The target is pyruvate kinase from Bacillota: MKKGIIDRFEGDIAVVEFEDKTHEDIPNEKLPPGVQEGDVLIIEKDSIKLDKKETKRLRDEIESLMDELFK

The starting nanobody, numbered sequentially along its chain: QVQLQESGGGLVQPGGSLRLSCAASGFTISGYWMSWVRQAPEKGLEWVSTISDGGGTTYYKDSVKGRFTVSRDNAKNTLYLQMNSLKPEDAAQYYCARLLDVSPWHISGADALRGQGTQVTVSS

Here is the predicted structure of the unmutated complex.
């Protein structure tokens, strides 16, 4: 099990960034419907799922950190 | 020499719009998360908006959500802030900033290069 974030879409693929800063191209057809840039994916051998809870948690964490960084 | 240069500020009436630009030289913005920050007279810096290095993810301070839009044009090496529905409390010197050591997974108190700023004044 591996977590990635959709960095961008290029044609019929999504470019996904992993925690080690590596990227992987994943065909859009393998992705859950309705995924967007910035969404967190749980990637397993046989499935790719949207982690809505982690997506929100990371977004909230980033916004909070930006408030602290520039104070 | 590495530089950020903000422009596009000015005087506008409440409810008006401005588009700020931040031109980078000496480096390419494509590899960096970029932010807009602002400072009103006799106040500290306030974070306004951040955009990821690919441009796919944007973040906003609650007070500007729905009114401001951050974007980037890597071909022109330029960051933008579209400001709509401007309010008197938005009046400030606006700076763009380059962030180091930031990714969606690893966000630390990284060093931030800033430009000289551009002034936004909102008055009726």
């Amino acid at each position: 099990m591996k977590k990635g974030i959709i960095d961008r879409f290029e044609g019929d693929i999504a470019v996904v960034e992993f925690e080690d800063k590596t990227h992987e191209d994943i065909p859009n057809e393998k992705l859950p419907p309705g995924v967007q840039e910035g969404d967190v994916l749980i990637i397993e051998k046989d499935s790719i799922k949207l982690d809505k809870k982690e997506t929100k948690r990371l977004r909230d964490e980033i916004e909070s950190l930006m408030d602290e960084l520039f104070k | 020499q590495v530089q950020l240069q903000e422009s596009g500020g000015g005087l506008v009436q409440p409810g008006g719009s401005l588009r700020l630009s931040c031109a980078a030289s000496g480096f390419t913005i494509s590899g960096y998360w970029m932010s807009w920050v602002r400072q009103a007279p006799e106040k500290g810096l306030e974070w306004v908006s951040t955009i990821s290095d690919g441009g796919g993810t944007t973040y906003y301070k609650d007070s500007v959500k729905g009114r401001f839009t951050v974007s980037r044009d890597n071909a022109k090496n330029t960051l933008y802030l579209q400001m709509n529905s401007l309010k008197p409390e938005d009046a400030a010197q606006y700076y763009c900033a380059r962030l180091l050591d930031v990714s969606p997974w690893h966000i630390s108190g990284a060093d931030a290069l800033r430009g000289q700023g551009t002034q936004v004044t909102v008055s009726s």

All structures and binding outcomes here are computed predictions, not measurements.

What happens when the nanobody has asparagine in place of Ser52 in CDR2, plus phenylalanine in place of Pro104 and valine in place of Ala110 in CDR3?

Prediction: Computed binding goes up, and this mutant becomes the reference, the design that later mutants build on and are compared with. Phe104 keeps proline's contact with target Ile5 and adds Asp7, which Asn52 also brushes. Ala110 only grazes target Leu69, whereas Val110 rests against Phe70. Burying more nonpolar surface may help, though the individual effects cannot be separated.

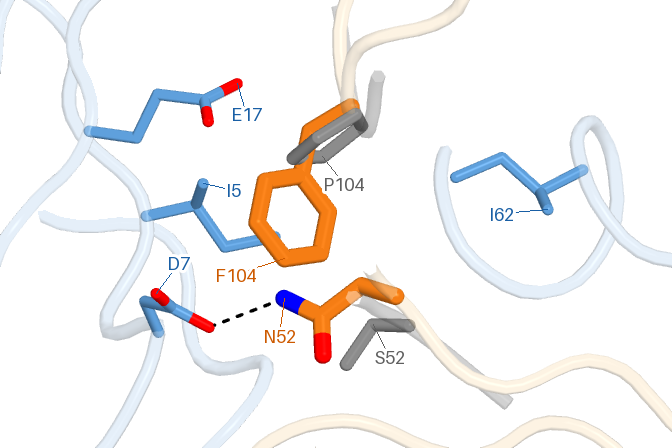
Phenylalanine in place of Pro104 and asparagine in place of Ser52, with old side chains gray, new ones orange, and target Ile5, Asp7, Glu17 and Ile62 blue. Throughout, dashed lines are the polar contacts of just the one model drawn; some don't hold up in repeat predictions, and the text doesn't count them.

What about leucine in place of Tyr59 in CDR2, with glycine in place of Ala97 and glutamate in place of Asp101 in CDR3?

Prediction: This is a poorer predicted binder. No reliable bound structure emerges, so the new contacts are unknown. In the reference, Tyr59 lies against target Arg59, Ile62 and Glu63, and Ala97 against target Phe70. Smaller side chains may leave that helical surface less well covered.

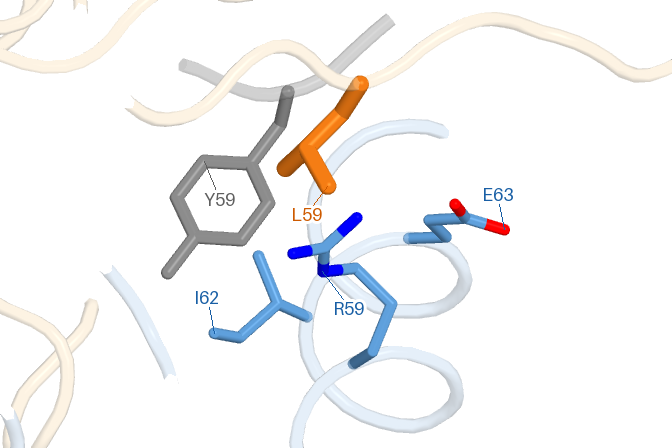
Leucine in place of Tyr59, with target Arg59, Ile62 and Glu63.

How does valine in place of Gly109 in CDR3 fare?

Prediction: Computed binding is about the same, and the reference stays. Valine turns a glancing touch on target Leu69 into a fuller nonpolar contact, which apparently adds little.

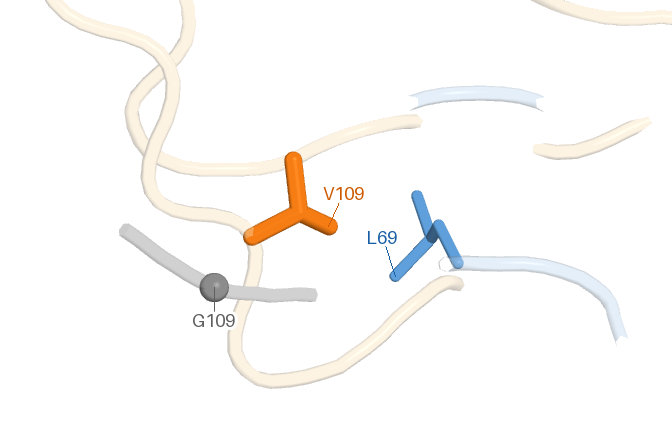
Valine in place of Gly109, beside target Leu69.

What follows from leucine in place of both Ser35 in CDR1 and Tyr59?

Prediction: Computed binding goes down sharply. The mutant cannot be placed on the target with confidence. Small Ser35 sits against target Phe70, where leucine might crowd the ring, but Tyr59 is lost at the same time.

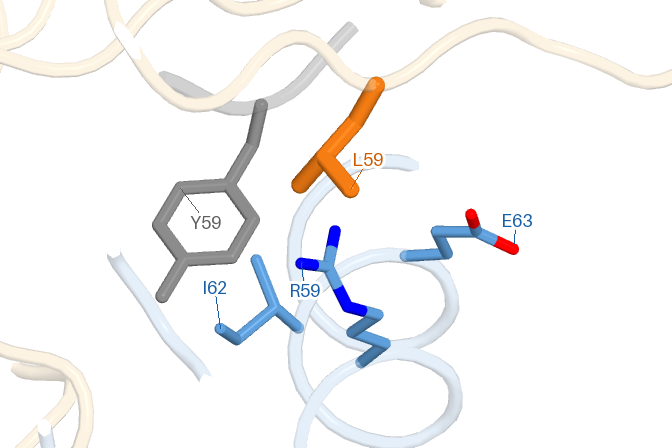
Leucine in place of Tyr59, near target Arg59, Ile62 and Glu63.

What if CDR3 has proline in place of Phe104 and tyrosine in place of Ile107?

Prediction: The pair is predicted to destabilize the complex. Proline keeps target Ile5 but trades Asp7 for Glu17. Ile107 meets target Ile62 and Met66, while the bulkier tyrosine lies against Leu65 and Leu69, perhaps because it fits the original spot poorly. Either substitution could be responsible.

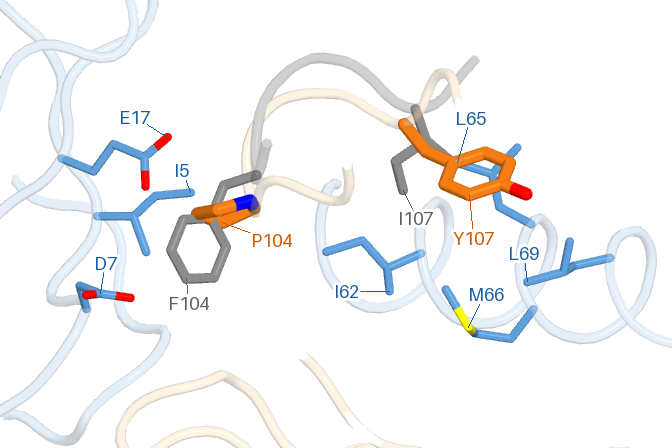
Proline in place of Phe104 and tyrosine in place of Ile107, with target residues including Ile5, Ile62 and Leu65.

What comes of asparagine in place of Asp101, glutamine in place of His106 and aspartate in place of Gly109?

Prediction: Computed binding holds level, and none is kept. CDR3 positions 101 and 106 make no lasting target contact before or after, and position 109 loses only a faint touch on target Leu69.

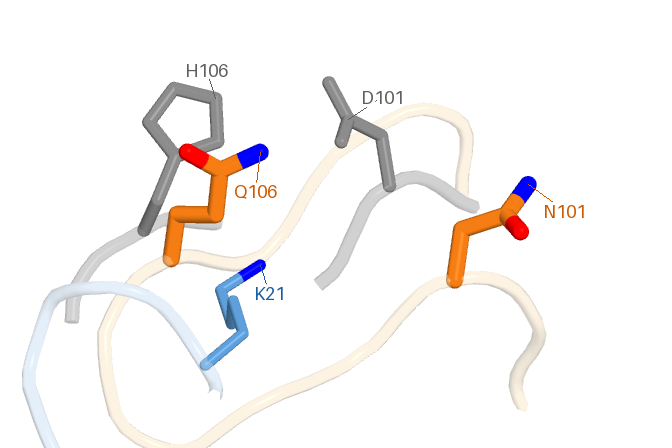
Glutamine in place of His106 and asparagine in place of Asp101, with target Lys21.

And leucine in place of both Thr58 and Tyr59 in CDR2?

Prediction: The mutant is a poorer predicted binder. Its position on the target is uncertain, as is the fate of Thr58's backbone hydrogen bond to target Arg59. Every mutant with Leu59 fares worse, which suggests that tyrosine's broad ring matters, although that substitution is never made alone.

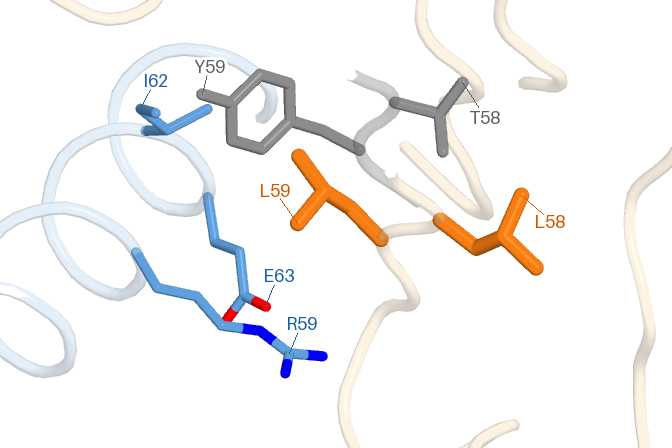
Leucine in place of Thr58 and Tyr59, with target Arg59, Ile62 and Glu63.

What does aspartate in place of Gly109 do alone?

Prediction: Computed binding is essentially unchanged, so glycine stays. Aspartate, like glycine, just skims target Leu69. With both valine and a charged residue tolerated, this position seems peripheral.

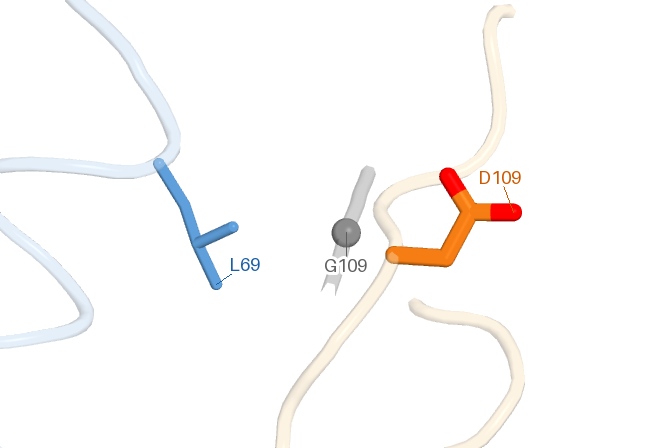
Aspartate in place of Gly109, beside target Leu69.

What is the effect of valine in place of Thr57 in CDR2?

Prediction: Computed binding goes up greatly, making this the new reference. Threonine only brushes target Glu37, Gly38 and Arg59, whereas valine settles against Asp7, Glu37 and Gly38. The two side chains are similar in shape, but valine has a methyl where threonine has a hydroxyl. It probably tucks in more readily because it has no hydrogen bonds with water to give up.

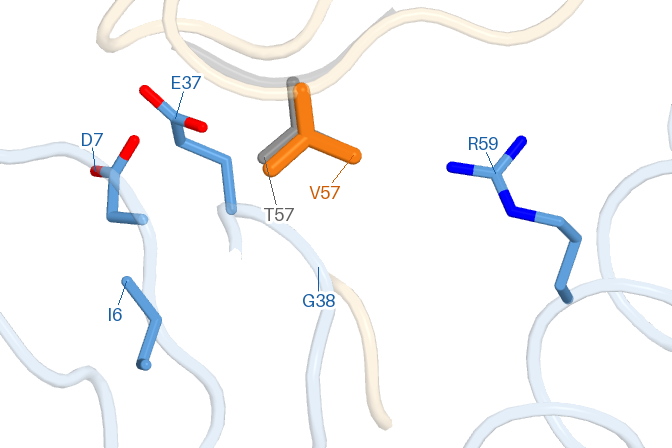
Valine in place of Thr57, among target Ile6, Asp7, Glu37, Gly38 and Arg59.

How about glutamate in place of Ser103 in CDR3?

Prediction: This substitution is predicted to destabilize the complex. Both residues contact target Lys21, but glutamate forms no salt bridge with it, and the nanobody's Trp105 loses its hydrogen bond to the backbone of target Phe18. Repulsion from target Glu17 and Glu19 nearby may contribute.

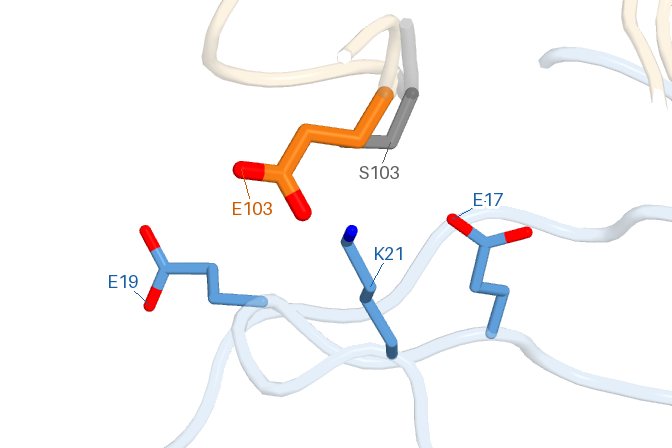
Glutamate in place of Ser103, with target Glu17, Glu19 and Lys21.

What if CDR2 carries tyrosine in place of Gly54 and tryptophan in place of Tyr59?

Prediction: Computed binding goes down. Tyr54 leans on target Arg8, which glycine scarcely reaches, and Trp59 retains target Arg59, Ile62 and Glu63. These contacts do not explain the loss.

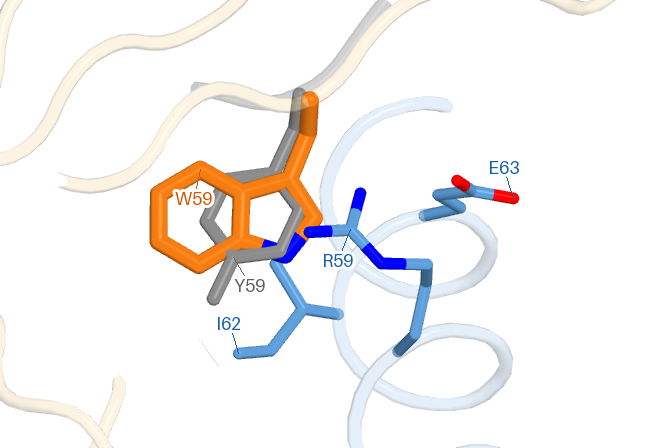
Tryptophan in place of Tyr59, with target Arg59, Ile62 and Glu63.

What happens with leucine in place of Gly56 in CDR2 and glutamine in place of Ile107?

Prediction: The result is a far poorer predicted binder. Gln107 keeps target Leu65 but loses Ile62. Leu56 presses on target Glu37, while neighboring Asn52 loses a hydrogen bond to target Asp7 and Val57 parts from target Gly38. A polar group on a nonpolar patch, a displaced CDR2, or both may outweigh the new contacts made elsewhere in CDR3.

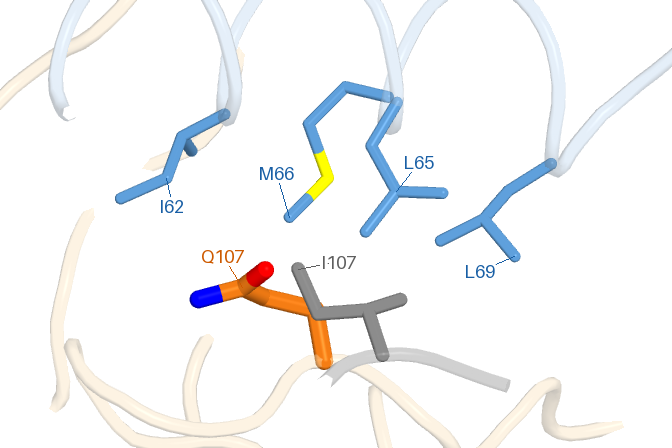
Glutamine in place of Ile107, with target Ile62, Leu65, Met66 and Leu69.

How do isoleucine in place of Thr50 and tryptophan in place of Thr58 fare in CDR2?

Prediction: They are predicted to destabilize the complex severely. Position 50 still meets target Met66, and position 58 keeps its backbone hydrogen bond to target Arg59. The framework gains contacts, but nanobody Ser35, Val57 and Tyr59 lose target Phe70, Gly38 and Glu63 respectively, suggesting that the added bulk shifts the interface.

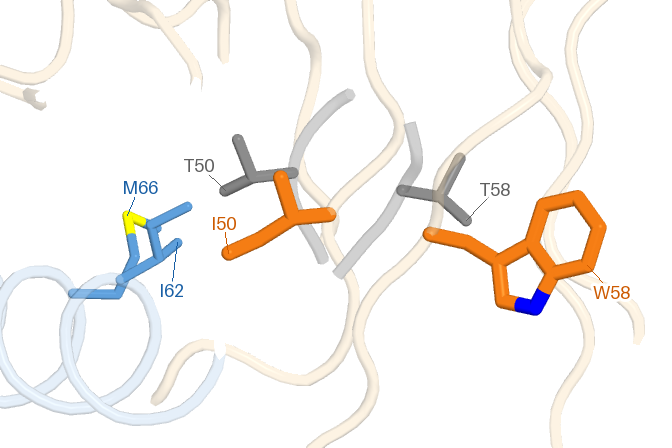
Isoleucine in place of Thr50 and tryptophan in place of Thr58, with target Ile62 and Met66.

And tryptophan in place of Thr58 by itself?

Prediction: Computed binding goes down, though less steeply. The backbone hydrogen bond to target Arg59 survives, and the contacts offer no clear cause. The milder drop implies that Ile50 adds to the cost in the previous mutant.

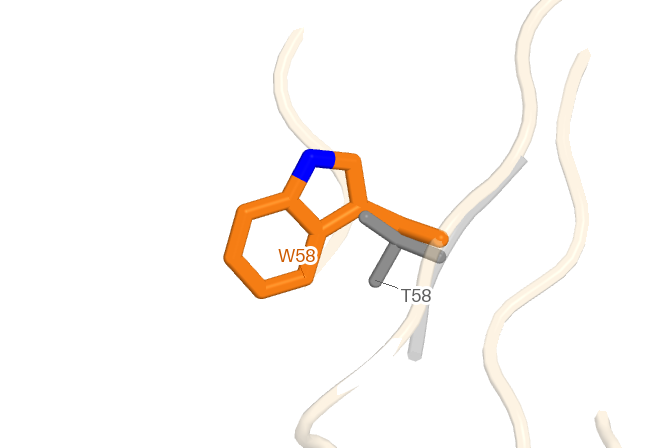
Tryptophan in place of Thr58, with no target residue close enough to draw.

What about lysine in place of Gly54, glutamine in place of Tyr59 and phenylalanine in place of Trp105?

Prediction: This mutant is a much poorer predicted binder. It has no dependable modelled complex. In the reference, CDR3's Trp105 spreads over target Lys3, Gly4, Ile5, Phe18 and Glu19 and hydrogen-bonds to the Phe18 backbone. Phenylalanine is smaller and lacks the ring NH, a plausible cost, but the CDR2 substitutions may share the blame.

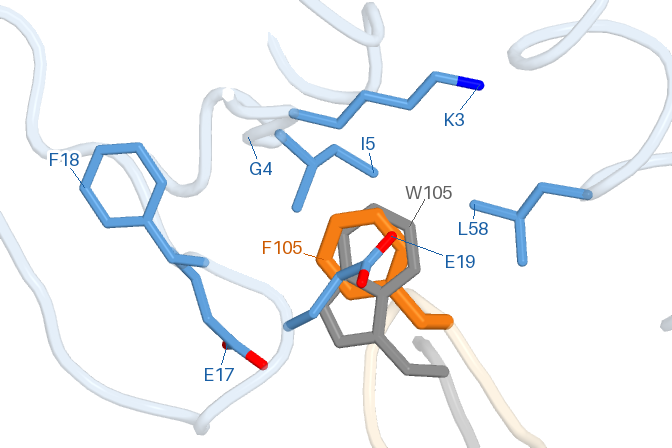
Phenylalanine in place of Trp105, with target residues including Lys3, Ile5 and Phe18.

What follows from leucine in place of both Val102 and Ile107 in CDR3?

Prediction: The pair is predicted to stabilize the complex and is carried into the reference. Leu107 keeps target Ile62 and Leu65 and adds Glu61, while Leu102 grazes target Leu65 as well as Met66. Nanobody Phe104 also gains target Leu58, and Ala112 gains target Phe70. Changing shape while staying nonpolar may seat the whole loop more snugly.

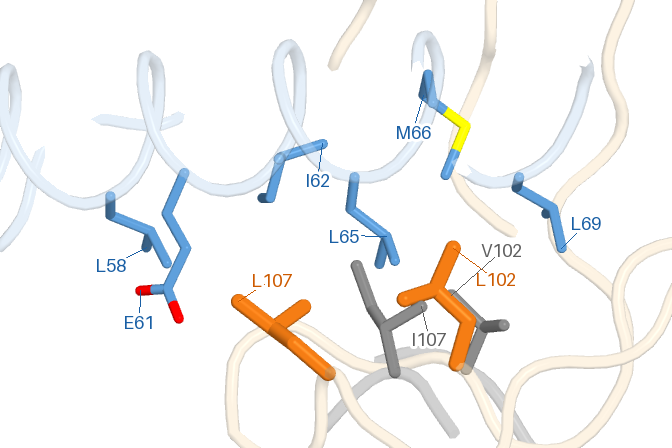
Leucine in place of Val102 and Ile107, with target residues including Glu61, Ile62, Leu65 and Met66.

What if CDR3 has aspartate in place of Leu100 and threonine in place of Asp111?

Prediction: This is a better predicted binder and becomes the reference. Position 100 has no persistent target contact either way, and Thr111 gains only a light touch on target Leu69. Elsewhere, nanobody Val110 picks up target Leu65, and Trp47 loses target Asp67. The contacts give no clear explanation.

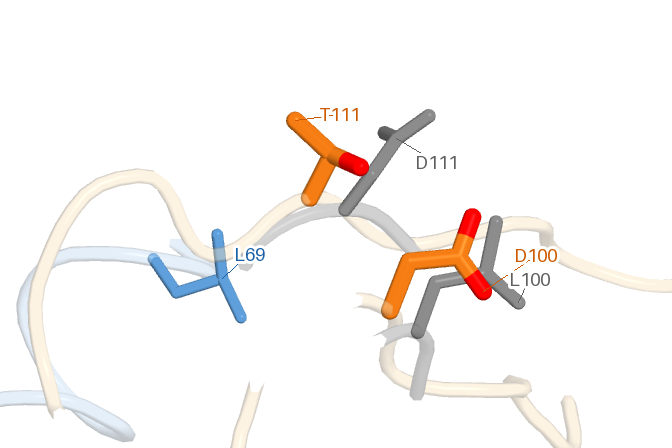
Aspartate in place of Leu100 and threonine in place of Asp111, with target Leu69.

What does aspartate in place of Thr111 do?

Prediction: Computed binding hardly moves, and the reference keeps threonine. The touch on target Leu69 disappears without evident cost. That points to Asp100 as the source of the preceding gain, perhaps through an effect on loop shape.

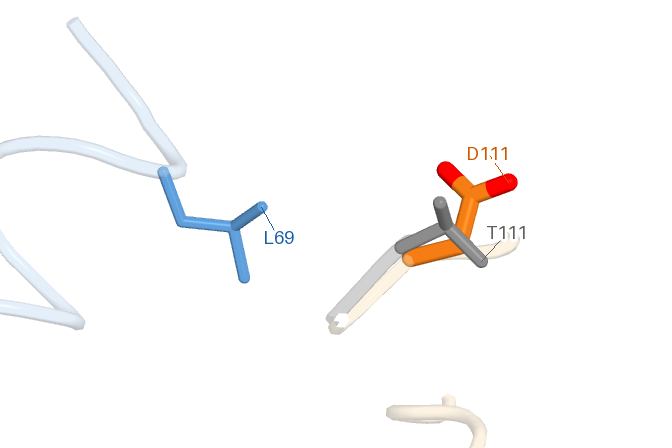
Aspartate in place of Thr111, with target Leu69.

And threonine in place of Val57?

Prediction: Computed binding goes down steeply, so valine stays. Threonine hydrogen-bonds to the backbone of target Asp7 but gives up valine's close fit against Asp7, Glu37 and Gly38. Here, that fit appears to be worth more than the hydrogen bond.

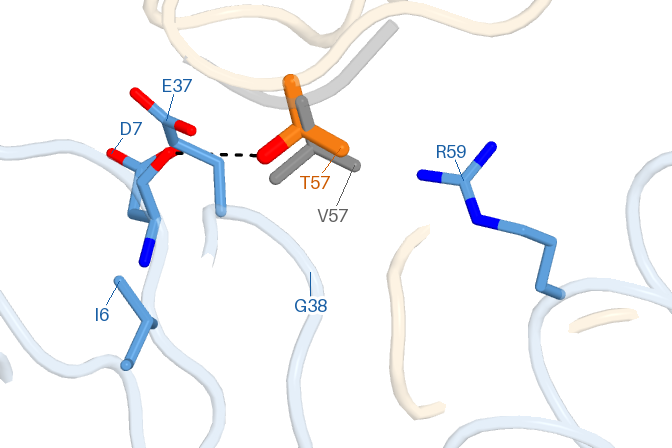
Threonine in place of Val57, among target Ile6, Asp7, Glu37, Gly38 and Arg59.

Which design comes out best?

The final reference, a far better predicted binder than the start with a confidently modelled interface, carries Asn52, Val57, Asp100, Leu102, Phe104, Leu107, Val110 and Thr111: QVQLQESGGGLVQPGGSLRLSCAASGFTISGYWMSWVRQAPEKGLEWVSTINDGGGVTYYKDSVKGRFTVSRDNAKNTLYLQMNSLKPEDAAQYYCARLDDLSFWHLSGVTALRGQGTQVTVSS

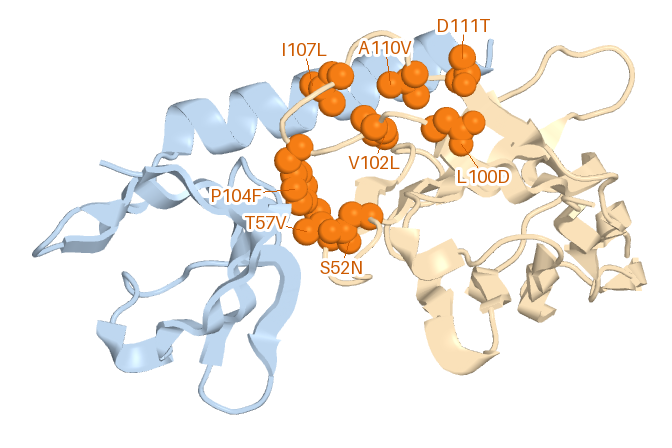
The whole final complex, with the target pale blue, the nanobody pale orange and side chains that differ from the start as orange spheres.

What does this target want from a binder?

The predictions favor largely nonpolar cover for the target's helical Ile62, Leu65, Met66 and Phe70. The nanobody supplies aromatic Trp33, Trp47 and Tyr59, aliphatic Val37, Leu99, Leu107 and Val110, and small residues at 35, 50, 97 and 112. Against the target's strands, they favor the large rings of Phe104 and Trp105, with hydrogen bonds from Trp105 and Asn52. The clearest single preference is valine over threonine at nanobody position 57, while 101, 106, 109 and 111 appear tolerant.

The predictions argue against glutamate at 103 and tryptophan at 58. Less certainly, since these come from combined substitutions, they also argue against replacing Tyr59 or Trp105, enlarging positions 35, 50, 54 or 56, and putting a polar group at 107.